Designing a minibinder against a Paenibacillus response regulator

A phenylalanine juts from a helix of the target, a LytR/AlgR family response regulator from Paenibacillus, at a site that mixes aromatic rings with charged side chains. The binder is a helical protein of 65 residues.

Target sequence: MNVAICDDDINVANLIDDILSNMCVMEFSSDVFLSGGDLLRCLQSGSHYNIYLLDIEMPGQNGIEIASVIREQDRDAIIIFITDHKEYVYEVFEVLPFRFLRKPVTAQKLSRILLDAAAHIQVSKRLFFLPFPPSARSTLKCP

Starting binder sequence: MLFRIAPEVMFAVFEDDPVETMRAILREYGDEFGEDIREKVARAKTEGDYQDIAKAVYRAAKAQQ

Co-folded model of the target and the binder:
Amino acid sequence: MNVAICDDDINVANLIDDILSNMCVMEFSSDVFLSGGDLLRCLQSGSHYNIYLLDIEMPGQNGIEIASVIREQDRDAIIIFITDHKEYVYEVFEVLPFRFLRKPVTAQKLSRILLDAAAHIQVSKRLFFLPFPPSARSTLKCP
Amino acid sequence: MLFRIAPEVMFAVFEDDPVETMRAILREYGDEFGEDIREKVARAKTEGDYQDIAKAVYRAAKAQQ
């Protein structure tokens, strides 16, 4: 799975990249972007990612602006915000993110979210093969 | 009204213990929710489940505007 990491804090970006590299259950290929402008230029060149890990506050363009551009190109992309800025909560919900991850980032929290994202992508692939959406988990008889 | 409750649920995403914070809010305002959301709350176990509930509450509140 291809992952874009976009955060202007090199220490956060490297931590995220290290966590992805150490996930043995799933293989992730990641690219790190230290500015929103760099990510946007990469997207304009035709690059595509399954999962976007976005910080909100970055110099120039914030993560919400970037998420809006991504949604114009890909309505099914998995967008995960990694931030501690709750003042953006209303704007964030408008772009329909998959998950929020509050900083600080830990391997436990990020790994869980990424496994949820991978499972979501596989369900979406099944929707393309099935004429009907998968039933809600309420139809399953298990704990 | 869901429009007043939705911001509290959305802000809870950023709390130190978002699961317990959301449970408290959703319990206090349980009568304001439709059956679909109440069923999601009853089954919710993980932080991801509660984030899904927050999105459902937000969408329901937007639909009432």

All structures and effects on binding here are computed, not measured, and reflect a structure prediction model's judgement of the interface.

That phenylalanine is target Phe93. At the start, binder helix 1 lies against it and against target Lys86, Val89, Tyr90, Phe100 and Arg102. Binder helix 4 also meets Phe93, along with target Glu94 and the stretch from Pro97 to Phe100. Each trial makes replacements in the working design, meaning the best binder so far.

Trial 1. What does Pro7His do in helix 1?

Prediction: The modelled interaction gets much stronger. Proline rested on target Tyr90 alone, whereas histidine reaches Phe93 too. Its flat ring probably suits these aromatic neighbors, and removing proline may also let the helix settle differently. Contacts shift elsewhere: binder Phe14 gains target His85, for example, and binder Lys62 loses its salt bridge to target Glu94. His7 enters the working design.

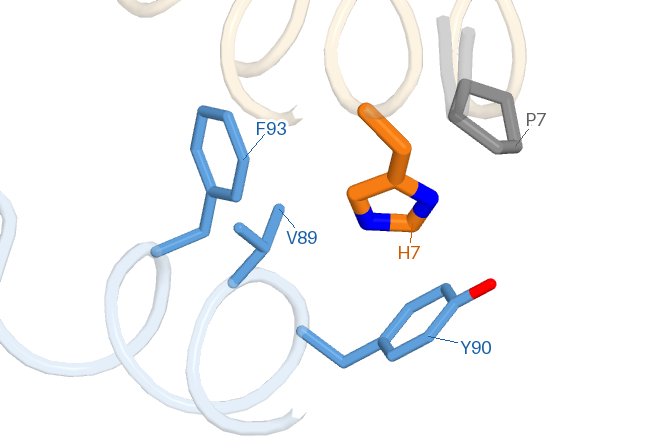
Pro7His, with the old side chain in gray, the new one in orange, and target Val89, Tyr90 and Phe93 in blue. Each close-up shows one of several predicted models, with close polar atoms joined by dashes; the description keeps to bonds found in a majority of the models.

Trial 2. What follows from Asp49Gln/Lys55Leu in helix 4?

Prediction: Computed affinity is about the same. Either residue at position 49 only grazes target Arg99. Leu55 gives up lysine's hydrogen bonds to the backbone of target Pro97 and Phe98, but settles against Phe93 and Pro97 and removes a positive charge near Arg99. These effects may cancel. Neither replacement is kept.

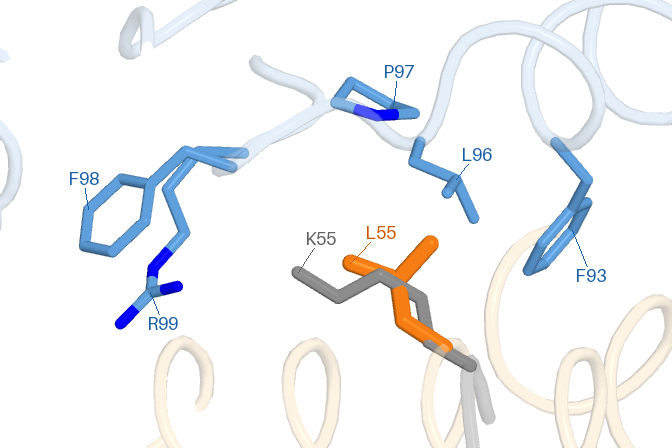
Lys55Leu beside target Phe93, Pro97, Phe98 and Arg99.

Trial 3. How does the binder fare with Phe11Asp/Ala54Phe?

Prediction: Modelled affinity falls steeply, and the binder cannot be placed reliably. Phe11 in helix 1 lay against target Lys86, Val89 and Tyr90, and Ala54 in helix 4 against Phe93. Aspartate may be costly to bury on that largely nonpolar patch, or phenylalanine may not fit in alanine's space. Both are dropped.

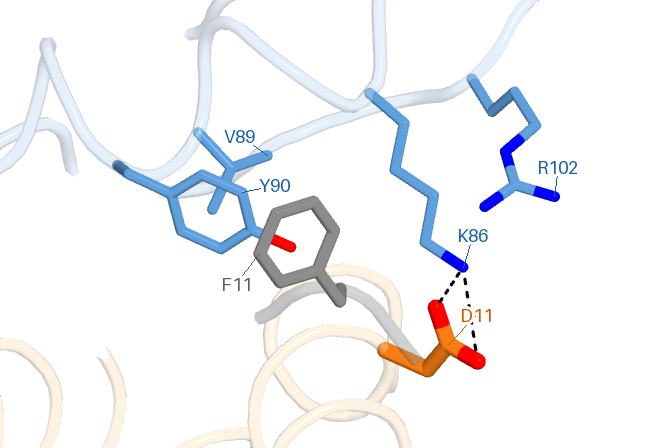
Phe11Asp with target Lys86, Val89 and Tyr90.

Trial 4. What happens with Phe11Val/Phe14Val/Gly48Tyr/Tyr58Arg?

Prediction: The modelled interaction gets far weaker, with no dependable bound structure. Three contacting rings vanish together: Phe11, Phe14, which nestled among target Asp84, His85, Lys86, Phe100 and Arg102, and Tyr58, which leaned on Phe93. Lost packing is a likely cause, though a bulky Tyr48 near target Arg99 could also interfere. The working design stands.

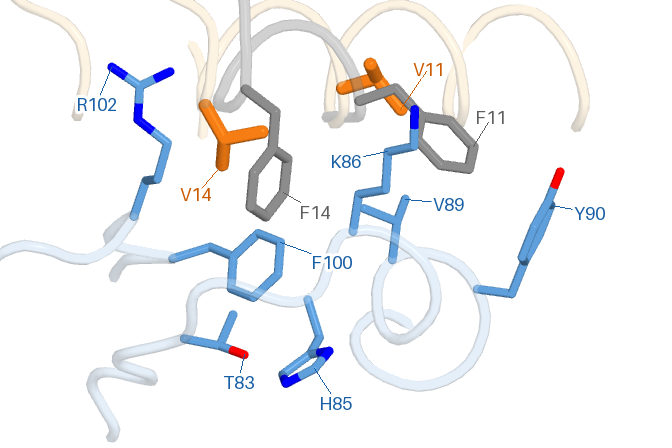
Phe14Val/Phe11Val laid onto the working design's pose, near target Lys86, Val89, Phe100 and Arg102.

Trial 5. And His7Leu/Phe11Val/Phe14Asp/Tyr58Thr?

Prediction: There is a large fall in predicted affinity, and the binder's position becomes uncertain. His7 and Tyr58 both touched target Phe93, and smaller side chains may leave it uncovered, while Asp14 would bring a negative charge near target Asp84. No single replacement can be blamed, and none is kept.

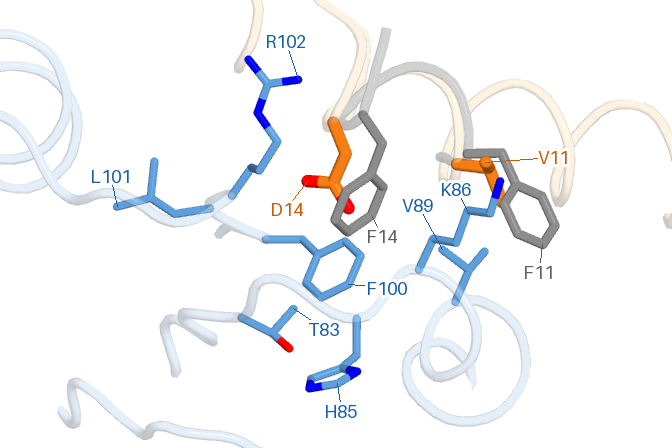
Phe14Asp/Phe11Val overlaid on the working design's pose, with target His85, Lys86, Val89 and Phe100.

Trial 6. What does Lys55Leu do by itself?

Prediction: The modelled interaction is essentially unchanged. Leucine again exchanges backbone hydrogen bonds for nonpolar contact with target Phe93 and Pro97, suggesting that this part of the site accepts either chemistry. The working design retains lysine.

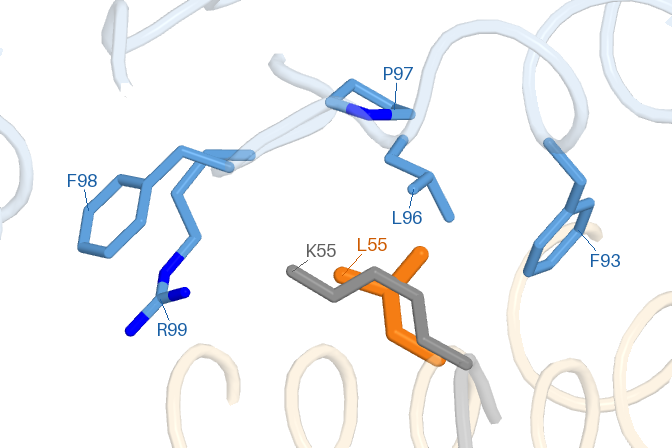
Lys55Leu with target Phe93 and Leu96 through Arg99.

Trial 7. Where does Phe11Tyr/Phe14Arg/Glu15Asn/Arg59Lys lead?

Prediction: Expected affinity falls sharply, and no trustworthy complex emerges. Arg14 would put a positive charge where phenylalanine lay against target Lys86 and Arg102, a plausible source of repulsion. Tyr11 adds a hydroxyl that may also fit poorly. Glu15, in a loop, made only a backbone hydrogen bond to target Arg102, and Arg59 just brushed Leu96, so those replacements seem less suspect. All are discarded.

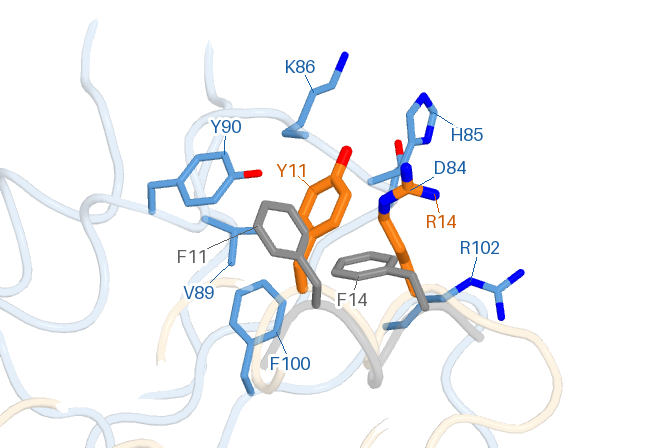
Phe14Arg/Phe11Tyr among target Lys86, Tyr90, Phe100 and Arg102.

Trial 8. What comes of adding one hydroxyl to helix 1 with Phe14Tyr?

Prediction: The modelled interaction gets weaker. Tyrosine still meets target Lys86 and Arg102 and keeps the backbone hydrogen bond to the latter, but loses Asp84, His85 and Phe100. The hydroxyl probably prevents the ring from seating as deeply, for lack of room or of a bonding partner. Phe14 stays.

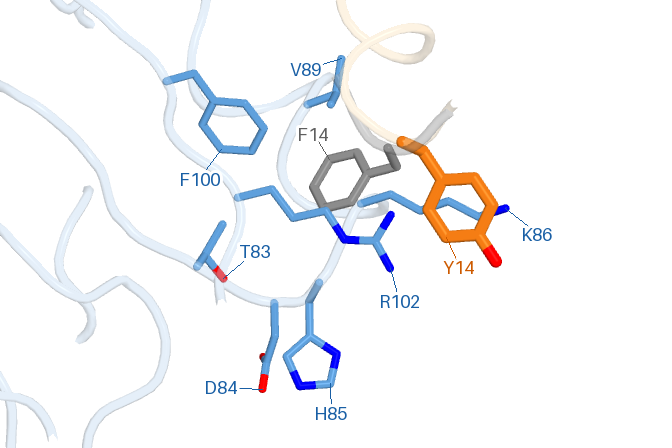
Phe14Tyr amid target Asp84, His85, Lys86, Phe100 and Arg102.

Trial 9. What is the effect of His7Tyr/Ala60Val?

Prediction: Computed affinity rises. Tyr7 touches target Tyr90 and Phe93, as histidine did, and binder Val13 gains a backbone hydrogen bond to target Arg102. Position 60 in helix 4 has no lasting target contact before or after. Fuller packing by the larger ring is the likelier explanation, although an indirect effect of valine is possible. Both replacements join the working design.

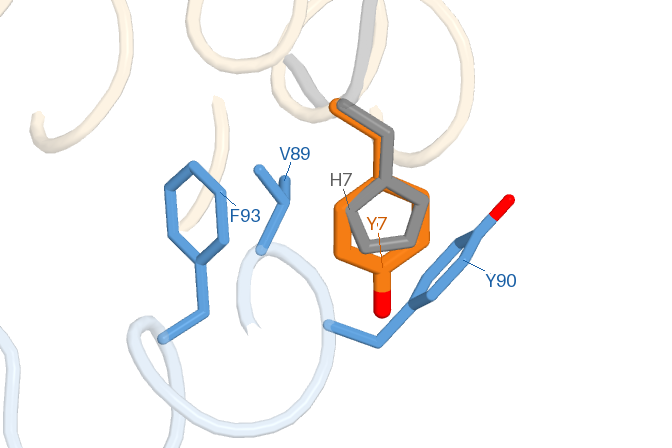
His7Tyr next to target Val89, Tyr90 and Phe93.

Trial 10. How does Met10Phe/Glu15Tyr/Glu47Lys/Gln51Glu compare?

Prediction: The modelled interaction becomes much weaker, leaving the bound arrangement unresolved. Flexible Met10 in helix 1 fitted among target Val89, Phe93 and Phe100, where a rigid ring might clash. Gln51 in helix 4 formed a hydrogen bond to the backbone of target Phe100, and glutamate lacks its amide donor. The charge changes at positions 15 and 47 may contribute too. The set is rejected.

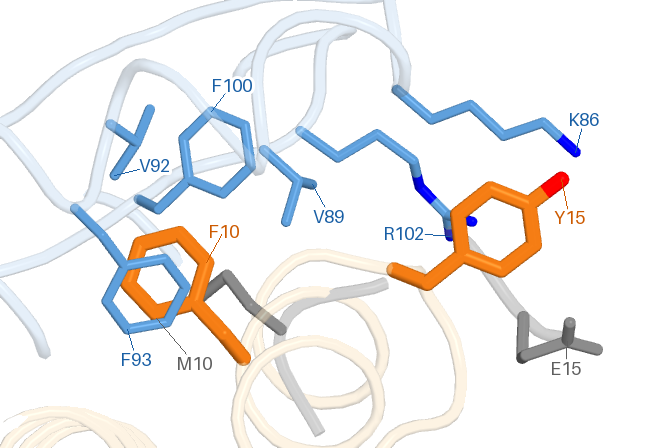
Glu15Tyr/Met10Phe placed on the working design's pose, beside target Val89, Phe93, Phe100 and Arg102.

Trial 11. What about Tyr7Gln/Gly48Leu/Gln51Lys/Arg59Lys?

Prediction: Affinity is predicted to fall a long way, and the new contacts cannot be read with confidence. Gln7 removes the ring that met target Tyr90 and Phe93. In helix 4, Leu48 adds bulk and Lys51 a positive charge near target Arg99, while Lys59 alters the side chain resting on Leu96. Any of these could matter, and none is carried forward.

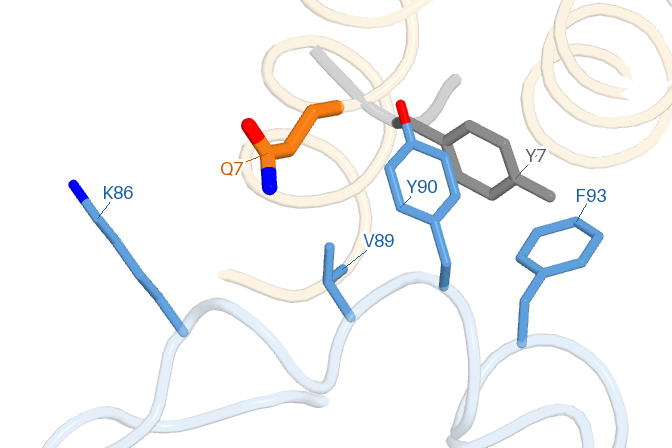
Tyr7Gln with target Val89, Tyr90 and Phe93.

Trial 12. What results from Phe11Leu/Glu35Pro?

Prediction: Modelled affinity falls. Leu11 holds on to target Lys86 and Val89 but no longer reaches Tyr90. Position 35 has no steady contact with the target, yet proline there could disturb helix 3, since it cannot donate a backbone hydrogen bond. The two effects cannot be separated here, and the pair is set aside.

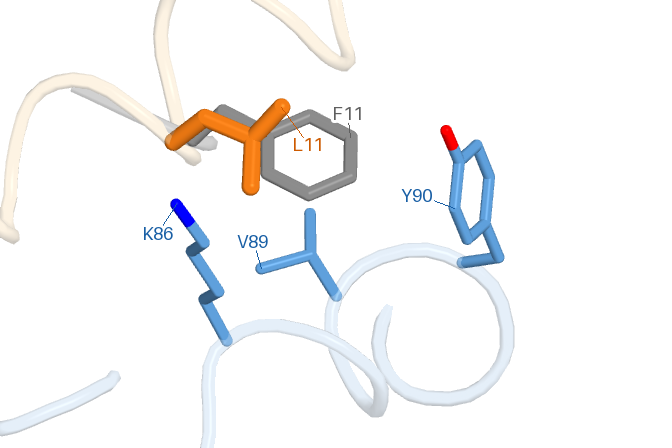
Phe11Leu facing target Lys86, Val89 and Tyr90.

Trial 13. How does Lys55Leu behave now that Tyr7 and Val60 are present?

Prediction: Expected affinity holds roughly level. Leucine lies against target Phe93 and Leu96, perhaps offsetting the loss of lysine's hydrogen bonds and of the bond from binder Val13 to target Arg102. The working design is unaltered.

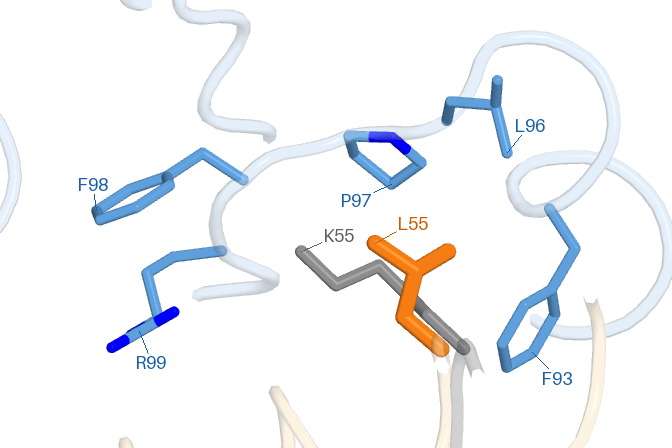
Lys55Leu near target Phe93, Leu96 and Pro97.

Trial 14. What does Tyr7Phe/Lys55Glu bring?

Prediction: The computed interaction gets far weaker, and the binder finds no convincing placement. Phe7 keeps the ring that met target Tyr90 and Phe93, losing only a hydroxyl. Glu55 might seem a good match for target Arg99, but it offers neither lysine's hydrogen bond donor to the Pro97 and Phe98 backbone nor leucine's nonpolar surface. That makes it a reasonable suspect without clearing Phe7. Neither is adopted.

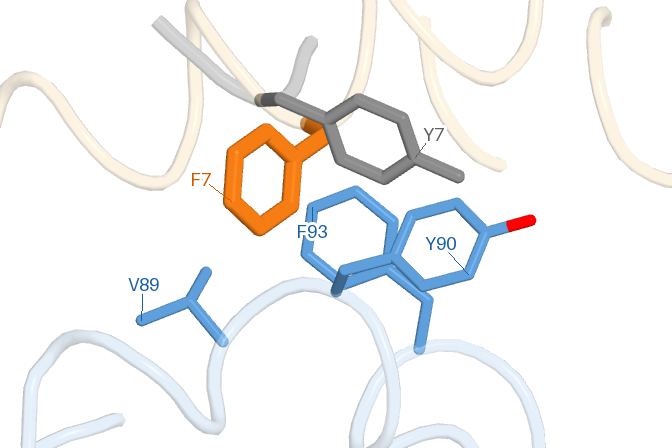
Tyr7Phe alongside target Val89, Tyr90 and Phe93.

Trial 15. What happens in helix 4 with Gln51Arg alone?

Prediction: Computed affinity falls heavily, with no reliable complex to inspect. Glutamine both lay against target Phe100 and hydrogen bonded to its backbone. Arginine is probably too long to reproduce that fit, and its charge may be repelled by neighboring target Arg99. Gln51 remains.

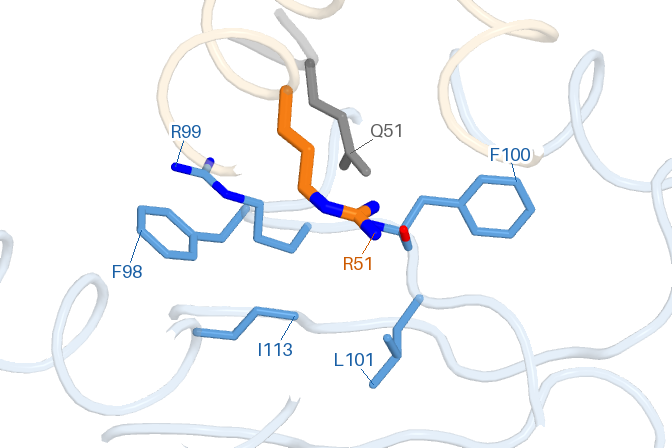
Gln51Arg laid onto the working design's pose, by target Phe98, Arg99 and Phe100.

Trial 16. How does the binder respond to Phe11Leu/Gly30Arg/Phe33Leu/Lys55Leu?

Prediction: The modelled interaction gets stronger. Leu11 preserves the contacts with target Lys86, Val89 and, this time, Tyr90, while Leu55 covers Phe93 and Pro97. Target Glu94 gains a hydrogen bond from binder Tyr58 and a salt bridge from Lys62, though binder Val13 loses its bond to Arg102.

Arg30 in helix 2 and Leu33 in a loop make no sustained target contact. Since Lys55Leu alone was neutral and Phe11Leu appeared in a poorer variant, these two may help by adjusting the binder's fold, but the credit belongs to the combination. All four pass into the working design.

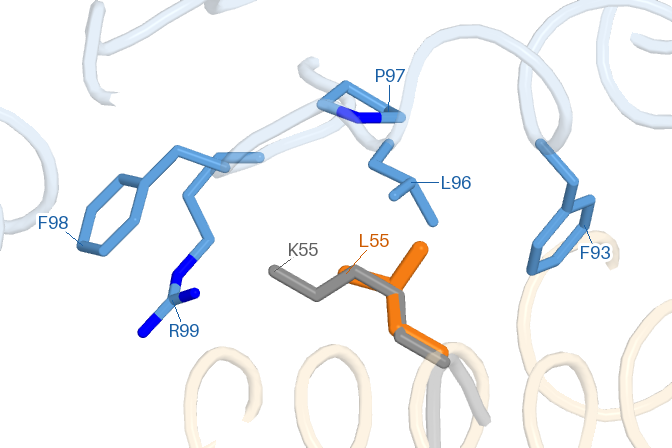
Lys55Leu shown with target Phe93, Leu96, Pro97 and Arg99.

Trial 17. What does Leu11Tyr do in helix 1?

Prediction: Affinity is expected to fall. Despite its size, tyrosine meets only target Lys86 and Val89, losing Tyr90, and binder Gly48 loses a backbone hydrogen bond to target Arg99. Phenylalanine was accommodated here earlier, so the hydroxyl's added length or polarity may be the difficulty. Leu11 is retained.

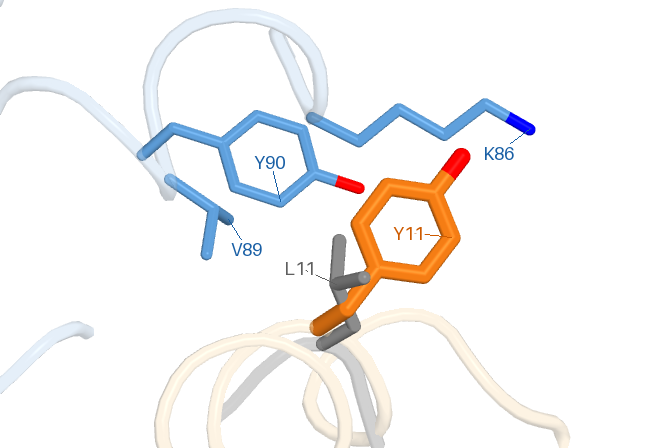
Leu11Tyr beside target Lys86, Val89 and Tyr90.

Trial 18. What follows from Phe14Thr/Asp52Trp?

Prediction: The modelled interaction weakens greatly. Small Thr14 still touches target Lys86 and Arg102 but gives up Thr83, Asp84, His85 and Phe100. In helix 4, Trp52 trades the salt bridge with target Arg99 for contact with Phe98. Backbone hydrogen bonds from binder Glu15 and Gly48 disappear as well. An underfilled pocket and a broken charge pair could each contribute, and both replacements are dropped.

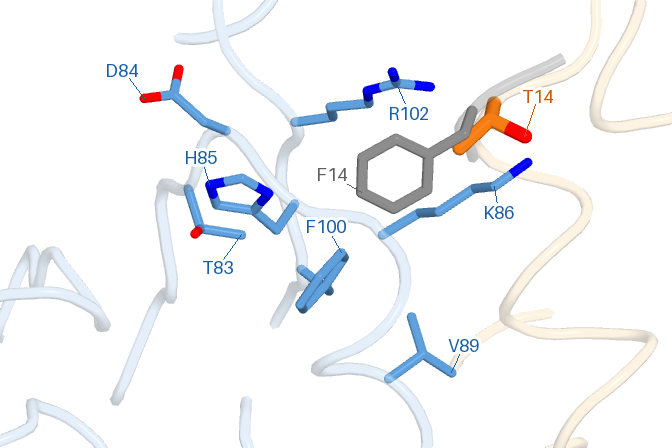
Phe14Thr among target Thr83 through Lys86, Phe100 and Arg102.

Trial 19. What is the effect of reversing a charge in helix 4 with Glu47Lys?

Prediction: Computed affinity falls sharply. Glutamate only skimmed target Phe100, lysine has no stable target contact, and binder Ala6 slips off target Phe93. These small changes do not explain so large a loss. Longer-range repulsion from the target's arginines, or a disturbance within the binder, might be responsible. Glu47 stays.

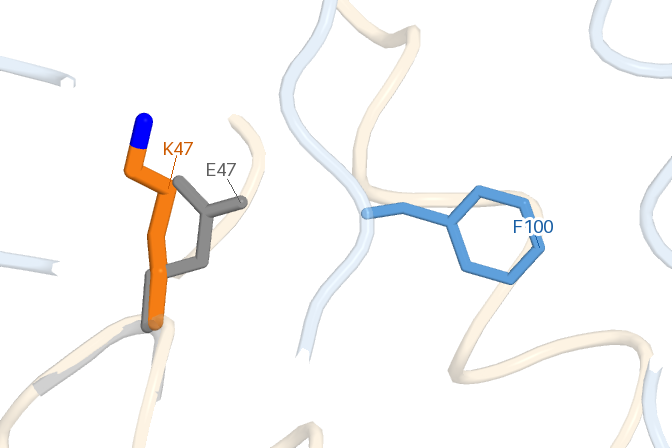
Glu47Lys with target Phe100.

The best design overall is the one from trial 16, whose predicted affinity is far above that of the starting binder and whose interface is modelled with confidence. Relative to the start it carries Pro7Tyr/Phe11Leu/Gly30Arg/Phe33Leu/Lys55Leu/Ala60Val.

Final binder sequence: MLFRIAYEVMLAVFEDDPVETMRAILREYRDELGEDIREKVARAKTEGDYQDIALAVYRVAKAQQ

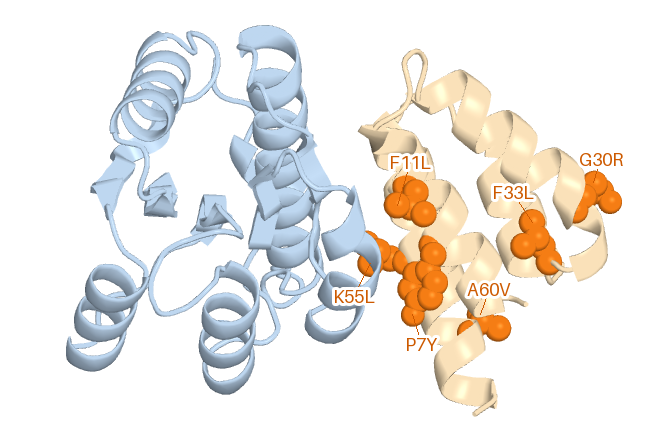
The whole final complex, with the target in pale blue, the binder in pale orange and the side chains that differ from the start as orange spheres.

For this target, the predictions favor a mostly nonpolar face on binder helix 1. Position 7 does well with a ring against target Tyr90 and Phe93: histidine far outperforms proline, and tyrosine appears in the best design. Met10 and a leucine or phenylalanine at position 11 cover target Val89. Position 14 favors phenylalanine, reaching from target Thr83 through Lys86 across to Phe100 and Arg102.

On helix 4, they favor Gln51 bonded to the backbone of target Phe100, Asp52 paired with target Arg99, and Glu47 left in place. Ala54, Leu55 and Tyr58 surround target Phe93, although lysine serves about as well at position 55, and Tyr58 and Lys62 engage target Glu94. Support for positions 10, 52, 54 and 58 comes only from contacts and combined replacements, and for position 62 from contacts alone.

The predictions argue against tyrosine at position 11 or 14, and strongly against lysine at 47 or arginine at 51. Less directly, they disfavor small or charged residues at 14, acidic ones at 11 or 55, and added bulk at 48 or 54.